Designing a minibinder for a Bacillales kinase

The target is a kinase from Bacillales, or possibly one domain of it: MTDIQIGDIASAKYKTGRYIGEVIDIEENRILLKILAILKHPTQGDLHAPKQTEVPLFHTRKALAHYEKAWMPKATVTKYTEEIIPPYKESLSKAVQELEAELNKMDSTFARESLNCIKELKEDYHLS

The starting binder is: MPELTYKQYKALYDDLWFMYETLEATAEKRGEMNPYTKGILRFLKGRIRITYIYMKLAEKEENQ

Structure prediction before any mutation:
Amino acid sequence: MTDIQIGDIASAKYKTGRYIGEVIDIEENRILLKILAILKHPTQGDLHAPKQTEVPLFHTRKALAHYEKAWMPKATVTKYTEEIIPPYKESLSKAVQELEAELNKMDSTFARESLNCIKELKEDYHLS
Amino acid sequence: MPELTYKQYKALYDDLWFMYETLEATAEKRGEMNPYTKGILRFLKGRIRITYIYMKLAEKEENQ
């Protein structure tokens, strides 16, 4: 594994989402990341039934906010080597659009429920 | 009535997600997605689901 140091820019996975952030602190099994951008918006719904809505409550997951700090599983953290870190709001908008595009290619109850969750999240995010 | 507070259920929910994604990522990197690991991942998925439900019930109770 590439060595990660405090101050590095890294990517990490957190509850199905993927993010770019600054490494603030490092512990044995976790890394504290301050969020700078979103690479992939979290999926909606239950992990063990990703294409079904049979669960009692369909999981809604918001993306981490700009500058929010979260402890990432160290195993998911890799050094971010791209030259450009996209602005947070642009990255959030793009990540939402990409998830919507994927879901719109599906013709299923799962996709419809996921799109409903995203519609509500877009209001929370103040996206136009 | 939920037995724990929202904060307590959320802490457990966050811990279960941490364990799930750590194990999944480690197994993928090492090429060790064997039946024992898959069994543990299935168990963690179930605990995440149940904990989320109780967490949302506790949230509703506390917001009334």

Every structure here is computed, and every binding outcome is inferred from those models rather than measured.

1. What happens when the starting binder takes Asp14Lys in its first helix, with Arg49Ala and Lys56His in its second? The mutant is predicted to bind more weakly. Neither version can be placed reliably on the target, so no contacts explain the difference.

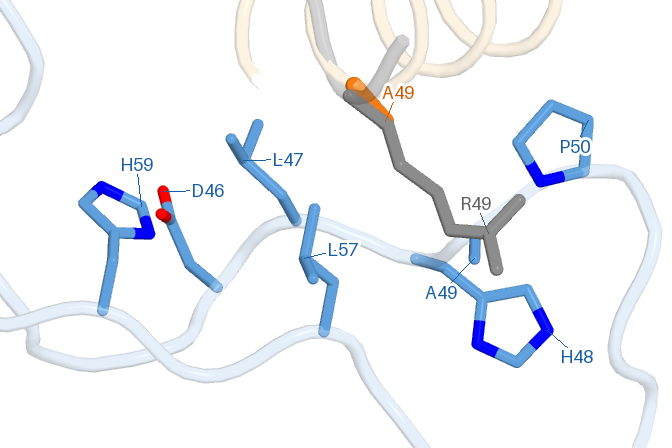
Arg49Ala is shown near target Leu47, His48 and Leu57, with the old side chain gray, the new one orange and target residues blue. Dashes in these pictures mark polar contacts in a single prediction; the text goes by what most predictions agree on, which may be fewer bonds.

2. Does moving an aromatic ring along the binder's first helix, through Phe18Thr and Thr22Phe, make a difference? The swap is predicted to diminish binding. The binder's placement remains uncertain, which leaves the cause unknown.

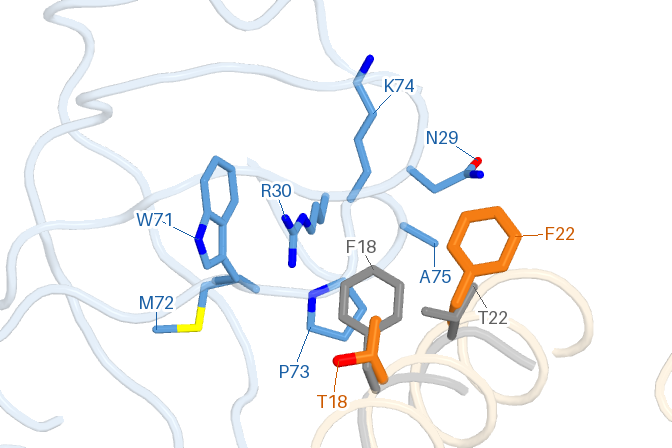
Phe18Thr and Thr22Phe appear with target Arg30, Trp71, Pro73 and Ala75.

3. How does the binder fare with Trp17Asp and Arg49Tyr? Weaker binding is predicted. The first helix trades a large ring for an acid and the second trades a positive charge for a ring, but without a dependable pose neither change can be traced to a contact.

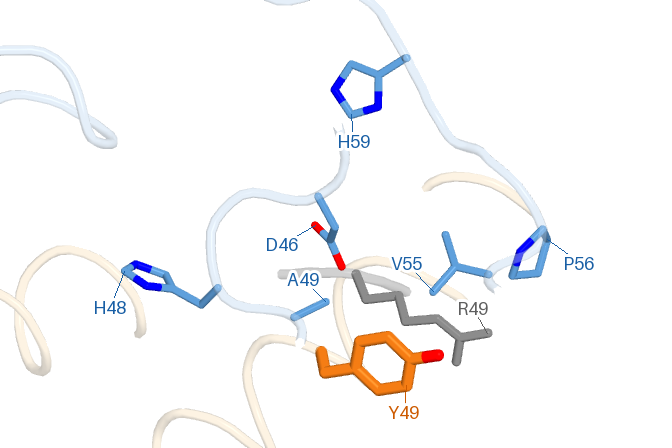
Arg49Tyr is drawn with target Asp46, His48 and His59.

4. What about Asp14Thr, Thr22Ile and Ala25Gln, all in the binder's first helix? Together they are predicted to diminish binding, again with no trustworthy interface to explain why. The starting binder remains the best design so far.

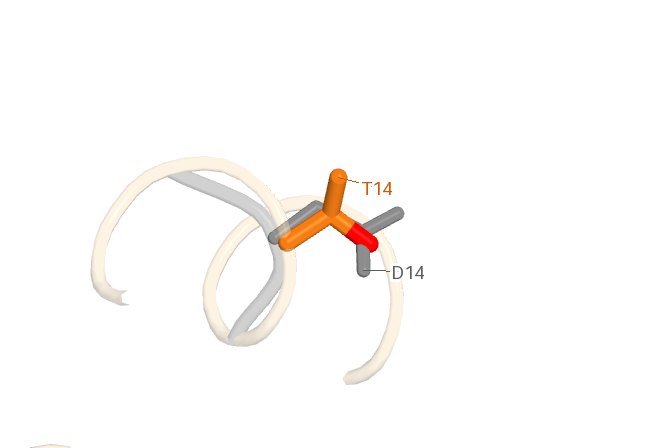
Asp14Thr is shown with the old binder laid onto the new pose and no target residue close enough to draw.

5. What comes of pairing Phe18Ile with Arg49Tyr? This mutant is predicted to bind more tightly and becomes the best design so far. A credible pose emerges, with binder Ile18 against target Pro73 and binder Tyr49 against target Leu47. Each helix now has a hydrophobic foothold, which plausibly settles the binder. Tyr49 did not rescue mutant 3, but that mutant also lost Trp17, so the credit here stays with the pair.

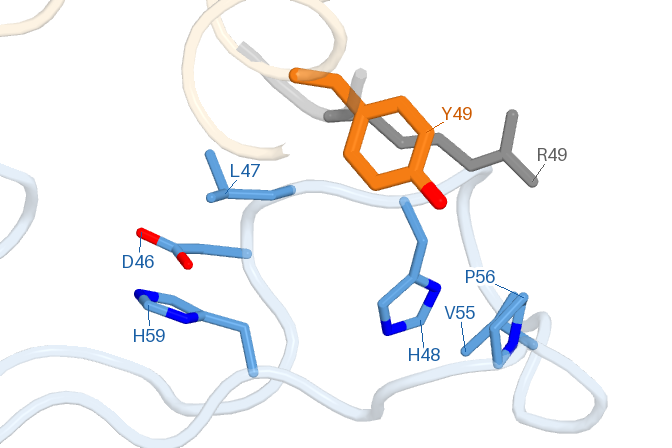
Arg49Tyr appears beside target Asp46, Leu47, His48 and His59.

6. Suppose each binder helix gains a phenylalanine, through Glu21Phe and Tyr49Phe: what follows? Binding is predicted to weaken. Binder Glu21 lay against target Lys13 and hydrogen-bonded to the backbone of target Lys15 and Thr16, whereas Phe21 touches these residues without the bonds. Binder Phe49, lacking the hydroxyl, leaves target Leu47 for target His48, Ala49, Pro50 and Leu57. Either a poorly fitting ring at 21 or the departure from Leu47 could be responsible.

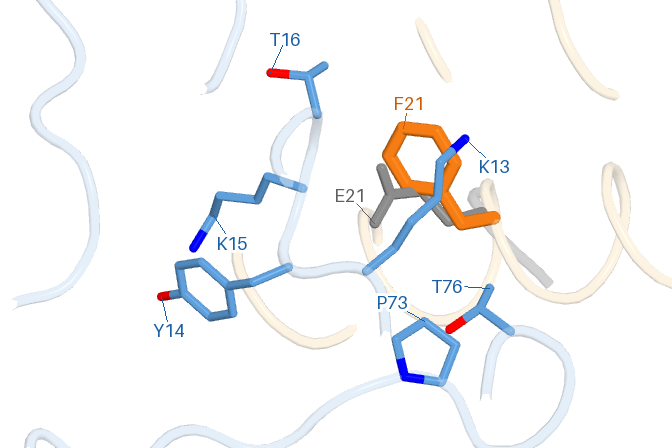
Glu21Phe is shown among target Lys13, Lys15, Thr16 and Pro73.

7. How do the larger side chains of Ile18Phe and Tyr49Trp affect the binder? They are predicted to diminish binding. Binder Phe18 keeps target Pro73 and adds Asn29 and Arg30, while binder Trp49 spreads from target Leu47 to His48, Ala49 and Pro50. Elsewhere, binder Ala25 reaches target Thr76, but binder Tyr13 loses target Lys15. The rings may shift how the helices sit, and broader contact need not mean a better fit.

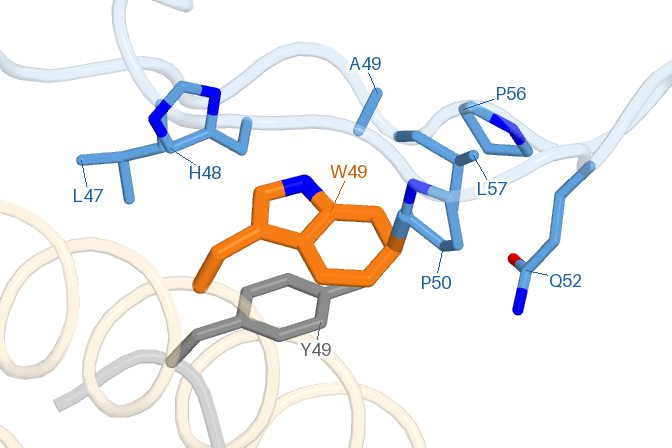
Tyr49Trp is drawn with target Leu47, His48, Ala49 and Pro50.

8. Where do Ile18Asn, Lys29Ala and Tyr49Thr lead? The mutant is predicted to bind far more weakly, and its pose becomes unreliable. Binder Ile18 and Tyr49 had covered target Pro73 and Leu47, and binder Lys29 had hydrogen-bonded to the backbone of target Ala75. Small polar side chains probably cover those nonpolar surfaces poorly, and alanine cannot supply that bond, though the separate costs are unknown.

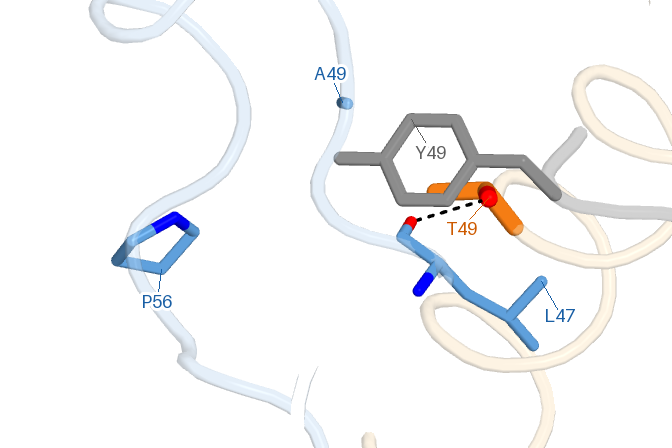
Tyr49Thr appears with target Leu47, Ala49 and Pro56.

9. What is the effect of Tyr13Glu and Glu21Leu in the binder's first helix? They are predicted to boost binding, and both carry forward. Binder Tyr13 rested on target Lys15 and hydrogen-bonded to target Arg61; Glu13 instead forms a salt bridge with that lysine. Binder Leu21 gives up the backbone hydrogen bonds and nestles among target Lys13, Lys15 and Pro73, where the lysines' hydrocarbon stems and the proline ring may suit it. The gain comes even though binder Tyr52 slips off target Leu57.

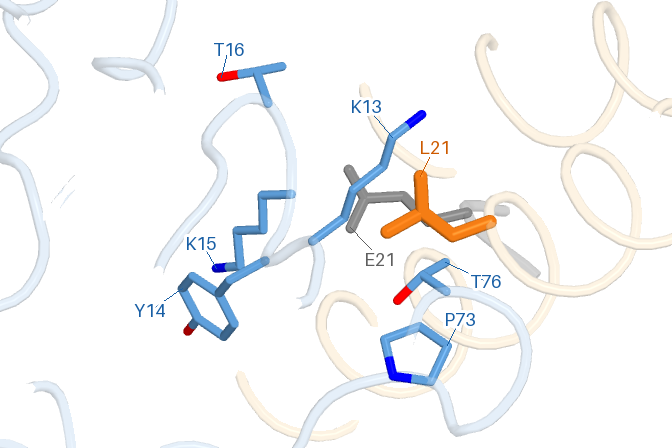
Glu21Leu is shown among target Lys13, Lys15 and Pro73.

10. Do Gln8Glu in the binder's first helix and Arg42Ala in its second matter? Predicted binding is essentially unchanged, and the mutant is not kept. Neither position touches the target consistently, before or after. Binder Lys45 loses its contact with target His48, at no evident net cost.

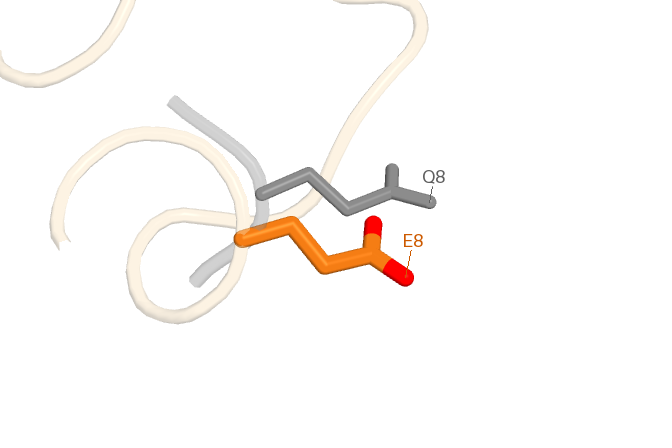
Gln8Glu is shown with no target residue near enough to draw.

11. What if Lys45Glu and Lys56Glu reverse two charges on the binder's second helix? The result is predicted to bind more weakly. Binder Lys45 lay against target His48, which Glu45 only grazes, while binder Glu56 gains a contact with target His59. The His48 contact seemed dispensable in mutant 10, so the added negative charge, perhaps repelled by target Asp46, is a plausible alternative explanation.

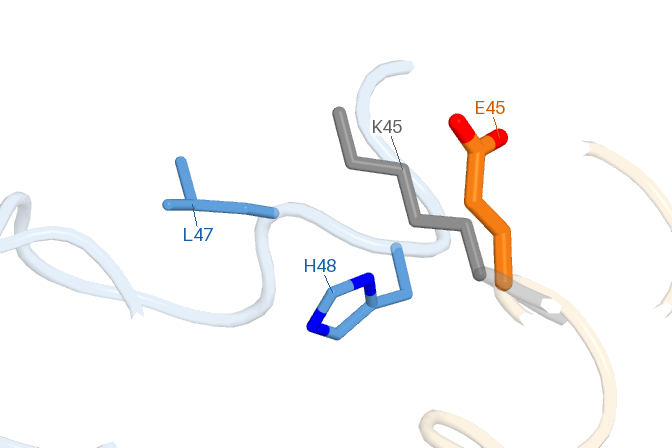
Lys45Glu appears beside target Leu47 and His48.

12. How does Glu13Val work out alongside Arg42Ala? The pair is predicted to boost binding, giving a new best design so far. Binder Val13 only brushes target Lys15, giving up the salt bridge, and binder Ala42 has no lasting contact. On the second helix, binder Ile48 and Tyr52 gain target Leu47 and binder Tyr49 gains target Leu57, while binder Lys45 leaves target His48. This added hydrophobic packing may outweigh the losses. Mutant 10 hints that Arg42Ala does little, although neither substitution is tested alone.

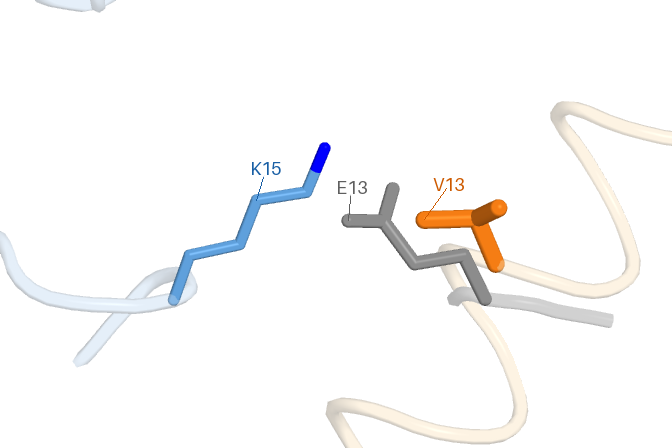
Glu13Val is drawn with target Lys15.

13. What do Met1Gly at the binder's tip and Gln8Glu and Glu24Gln in its first helix bring? Tighter binding is predicted, and all three are kept. Binder positions 1 and 8 have no stable contact in either form, and Gln24 merely skims target Lys13, with which Glu24 formed a salt bridge. These contacts do not explain the gain.

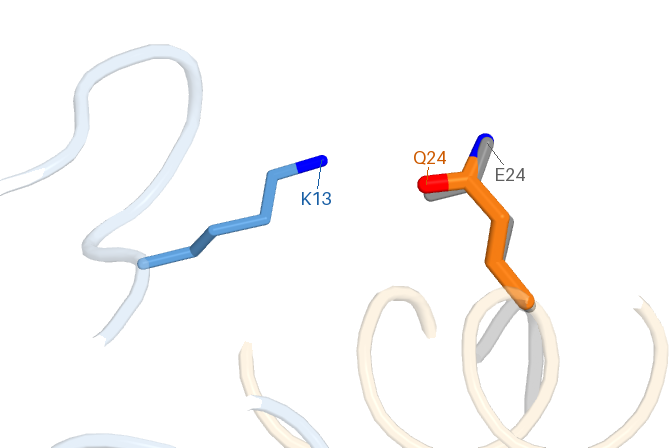
Glu24Gln appears next to target Lys13.

14. What happens when Pro2Arg, in the binder's opening loop, joins the reversions Ile18Phe and Gln24Glu? They are predicted to diminish binding sharply. Binder Arg2 finds no steady partner, and binder Glu24 restores the salt bridge to target Lys13. Binder Ile18 had been touching target Arg30, Trp71 and Pro73, but Phe18 misses Trp71. Binder Leu21 and Ala25 gain target Tyr14 and Thr76 respectively, while binder Lys45 loses target Leu47 and a hydrogen bond to the backbone of target Asp46. As in mutant 7, the ring at 18 may shift the binder, though its effect is not isolated.

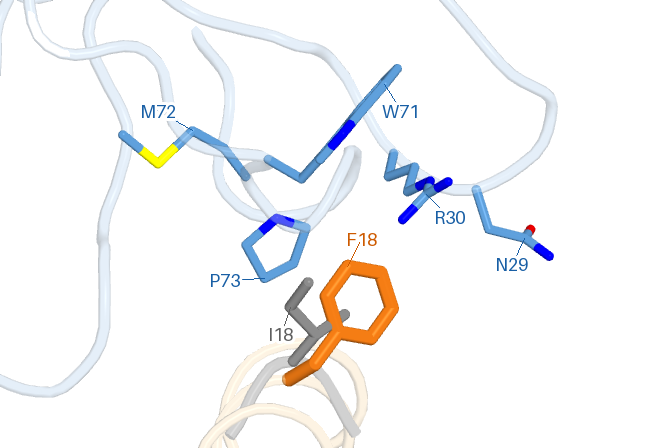
Ile18Phe is shown with target Arg30, Trp71 and Pro73.

15. Do Thr22Glu and Arg30Asn, both in the binder's first helix, change the picture? This mutant is predicted to bind much more weakly and has no dependable pose. Binder Thr22 had lightly touched target Pro73 and Ala75, while the binder's Arg30 had no persistent contact. A longer, charged side chain may be unwelcome beside that nonpolar patch, although an indirect effect of Arg30Asn remains possible.

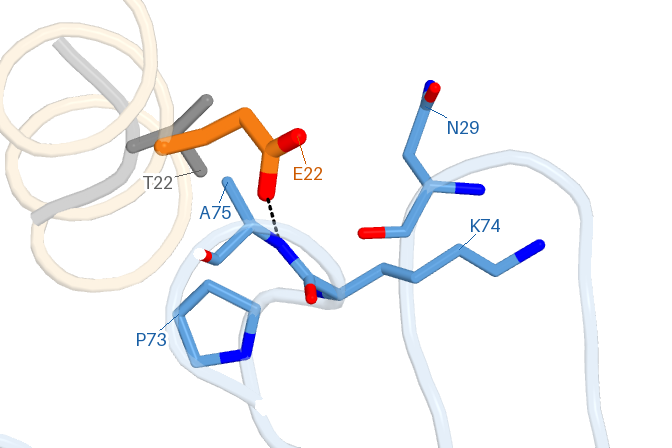
Thr22Glu appears near target Pro73, Lys74 and Ala75.

16. How does the binder respond to Leu21Lys and Lys56His? Predicted binding falls steeply, and the placement becomes uncertain. Binder Leu21 had sat among target Lys13, Lys15 and Pro73, whereas binder Lys56 only grazed target His59. A positive charge between two target lysines is a likely problem, but Lys56His, also present in mutant 1, cannot be cleared.

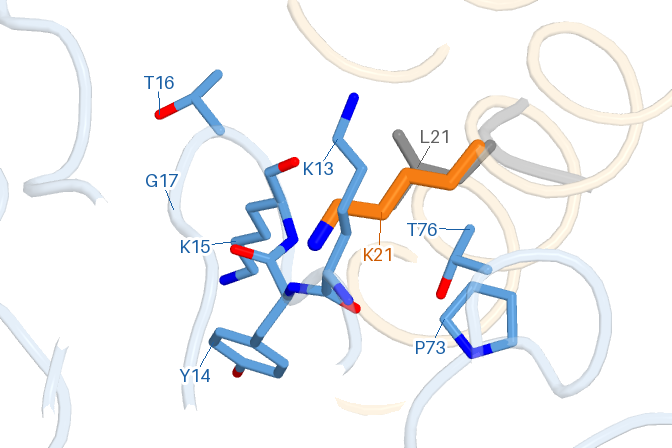
Leu21Lys is shown near target Lys13, Lys15 and Pro73, with the mutant laid onto the earlier design's pose.

17. What results from Lys7Ala and Ile18Asp in the binder's first helix? They are predicted to diminish binding greatly, leaving no reliable pose. Binder Lys7 had no regular partner on the target, so suspicion falls mainly on position 18. Aspartate is short and costly to remove from water, probably making it a poor replacement for isoleucine against target Trp71 and Pro73, even with target Arg30 nearby.

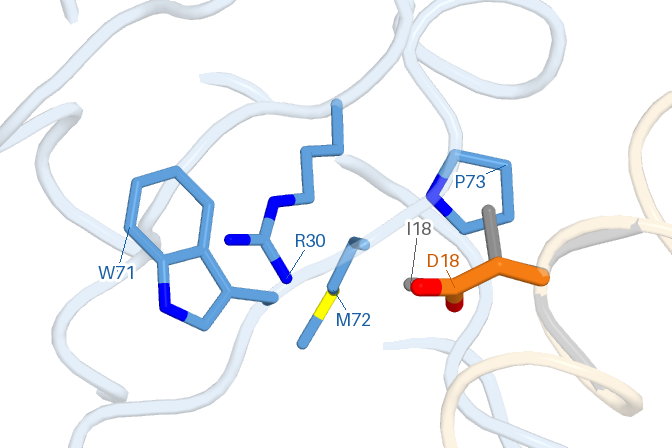
Ile18Asp is shown near target Arg30, Trp71 and Pro73, with the mutant laid onto the earlier design's pose.

The best design overall is mutant 13, which has a confidently modelled interface and is predicted to bind far more tightly than the starting binder. It carries Met1Gly, Gln8Glu, Tyr13Val, Phe18Ile, Glu21Leu, Glu24Gln, Arg42Ala and Arg49Tyr.

Its sequence is: GPELTYKEYKALVDDLWIMYLTLQATAEKRGEMNPYTKGILAFLKGRIYITYIYMKLAEKEENQ

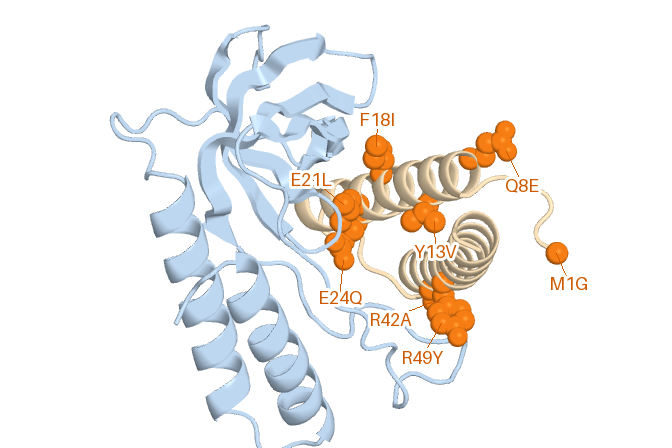
The final complex has the target in pale blue and the binder in pale orange, with side chains that differ from the start as orange spheres.

On the binder's first helix, the predictions favor medium-sized aliphatic side chains: Ile18 against target Arg30, Trp71 and Pro73, and Leu21 against target Lys13, Lys15 and Pro73. Around them, binder Trp17 spans target Lys15, Thr16 and Leu47, and binder Asp14 forms a salt bridge with target Lys15. Binder Ala25 rests on target Ala75, whose backbone accepts a hydrogen bond from binder Lys29.

On the second helix, they favor surrounding target Leu47 with binder Lys45, Ile48, Tyr49 and Tyr52. Binder Lys45 also hydrogen-bonds to the backbone of target Asp46. Both tyrosines reach target Leu57, with Tyr49 also meeting target His48 and Ala49, and Tyr52 hydrogen-bonding to target His59 and Arg61.

Because the substitutions came in groups, what to avoid is less certain. The predictions lean against aromatic or polar residues at binder position 18, lysine or phenylalanine at 21, glutamate at 22 or 45, and replacing Tyr49. Salt bridges from binder positions 13 and 24 appear dispensable, and well-fitted hydrophobic packing around target Pro73 and Leu47 seems to matter more.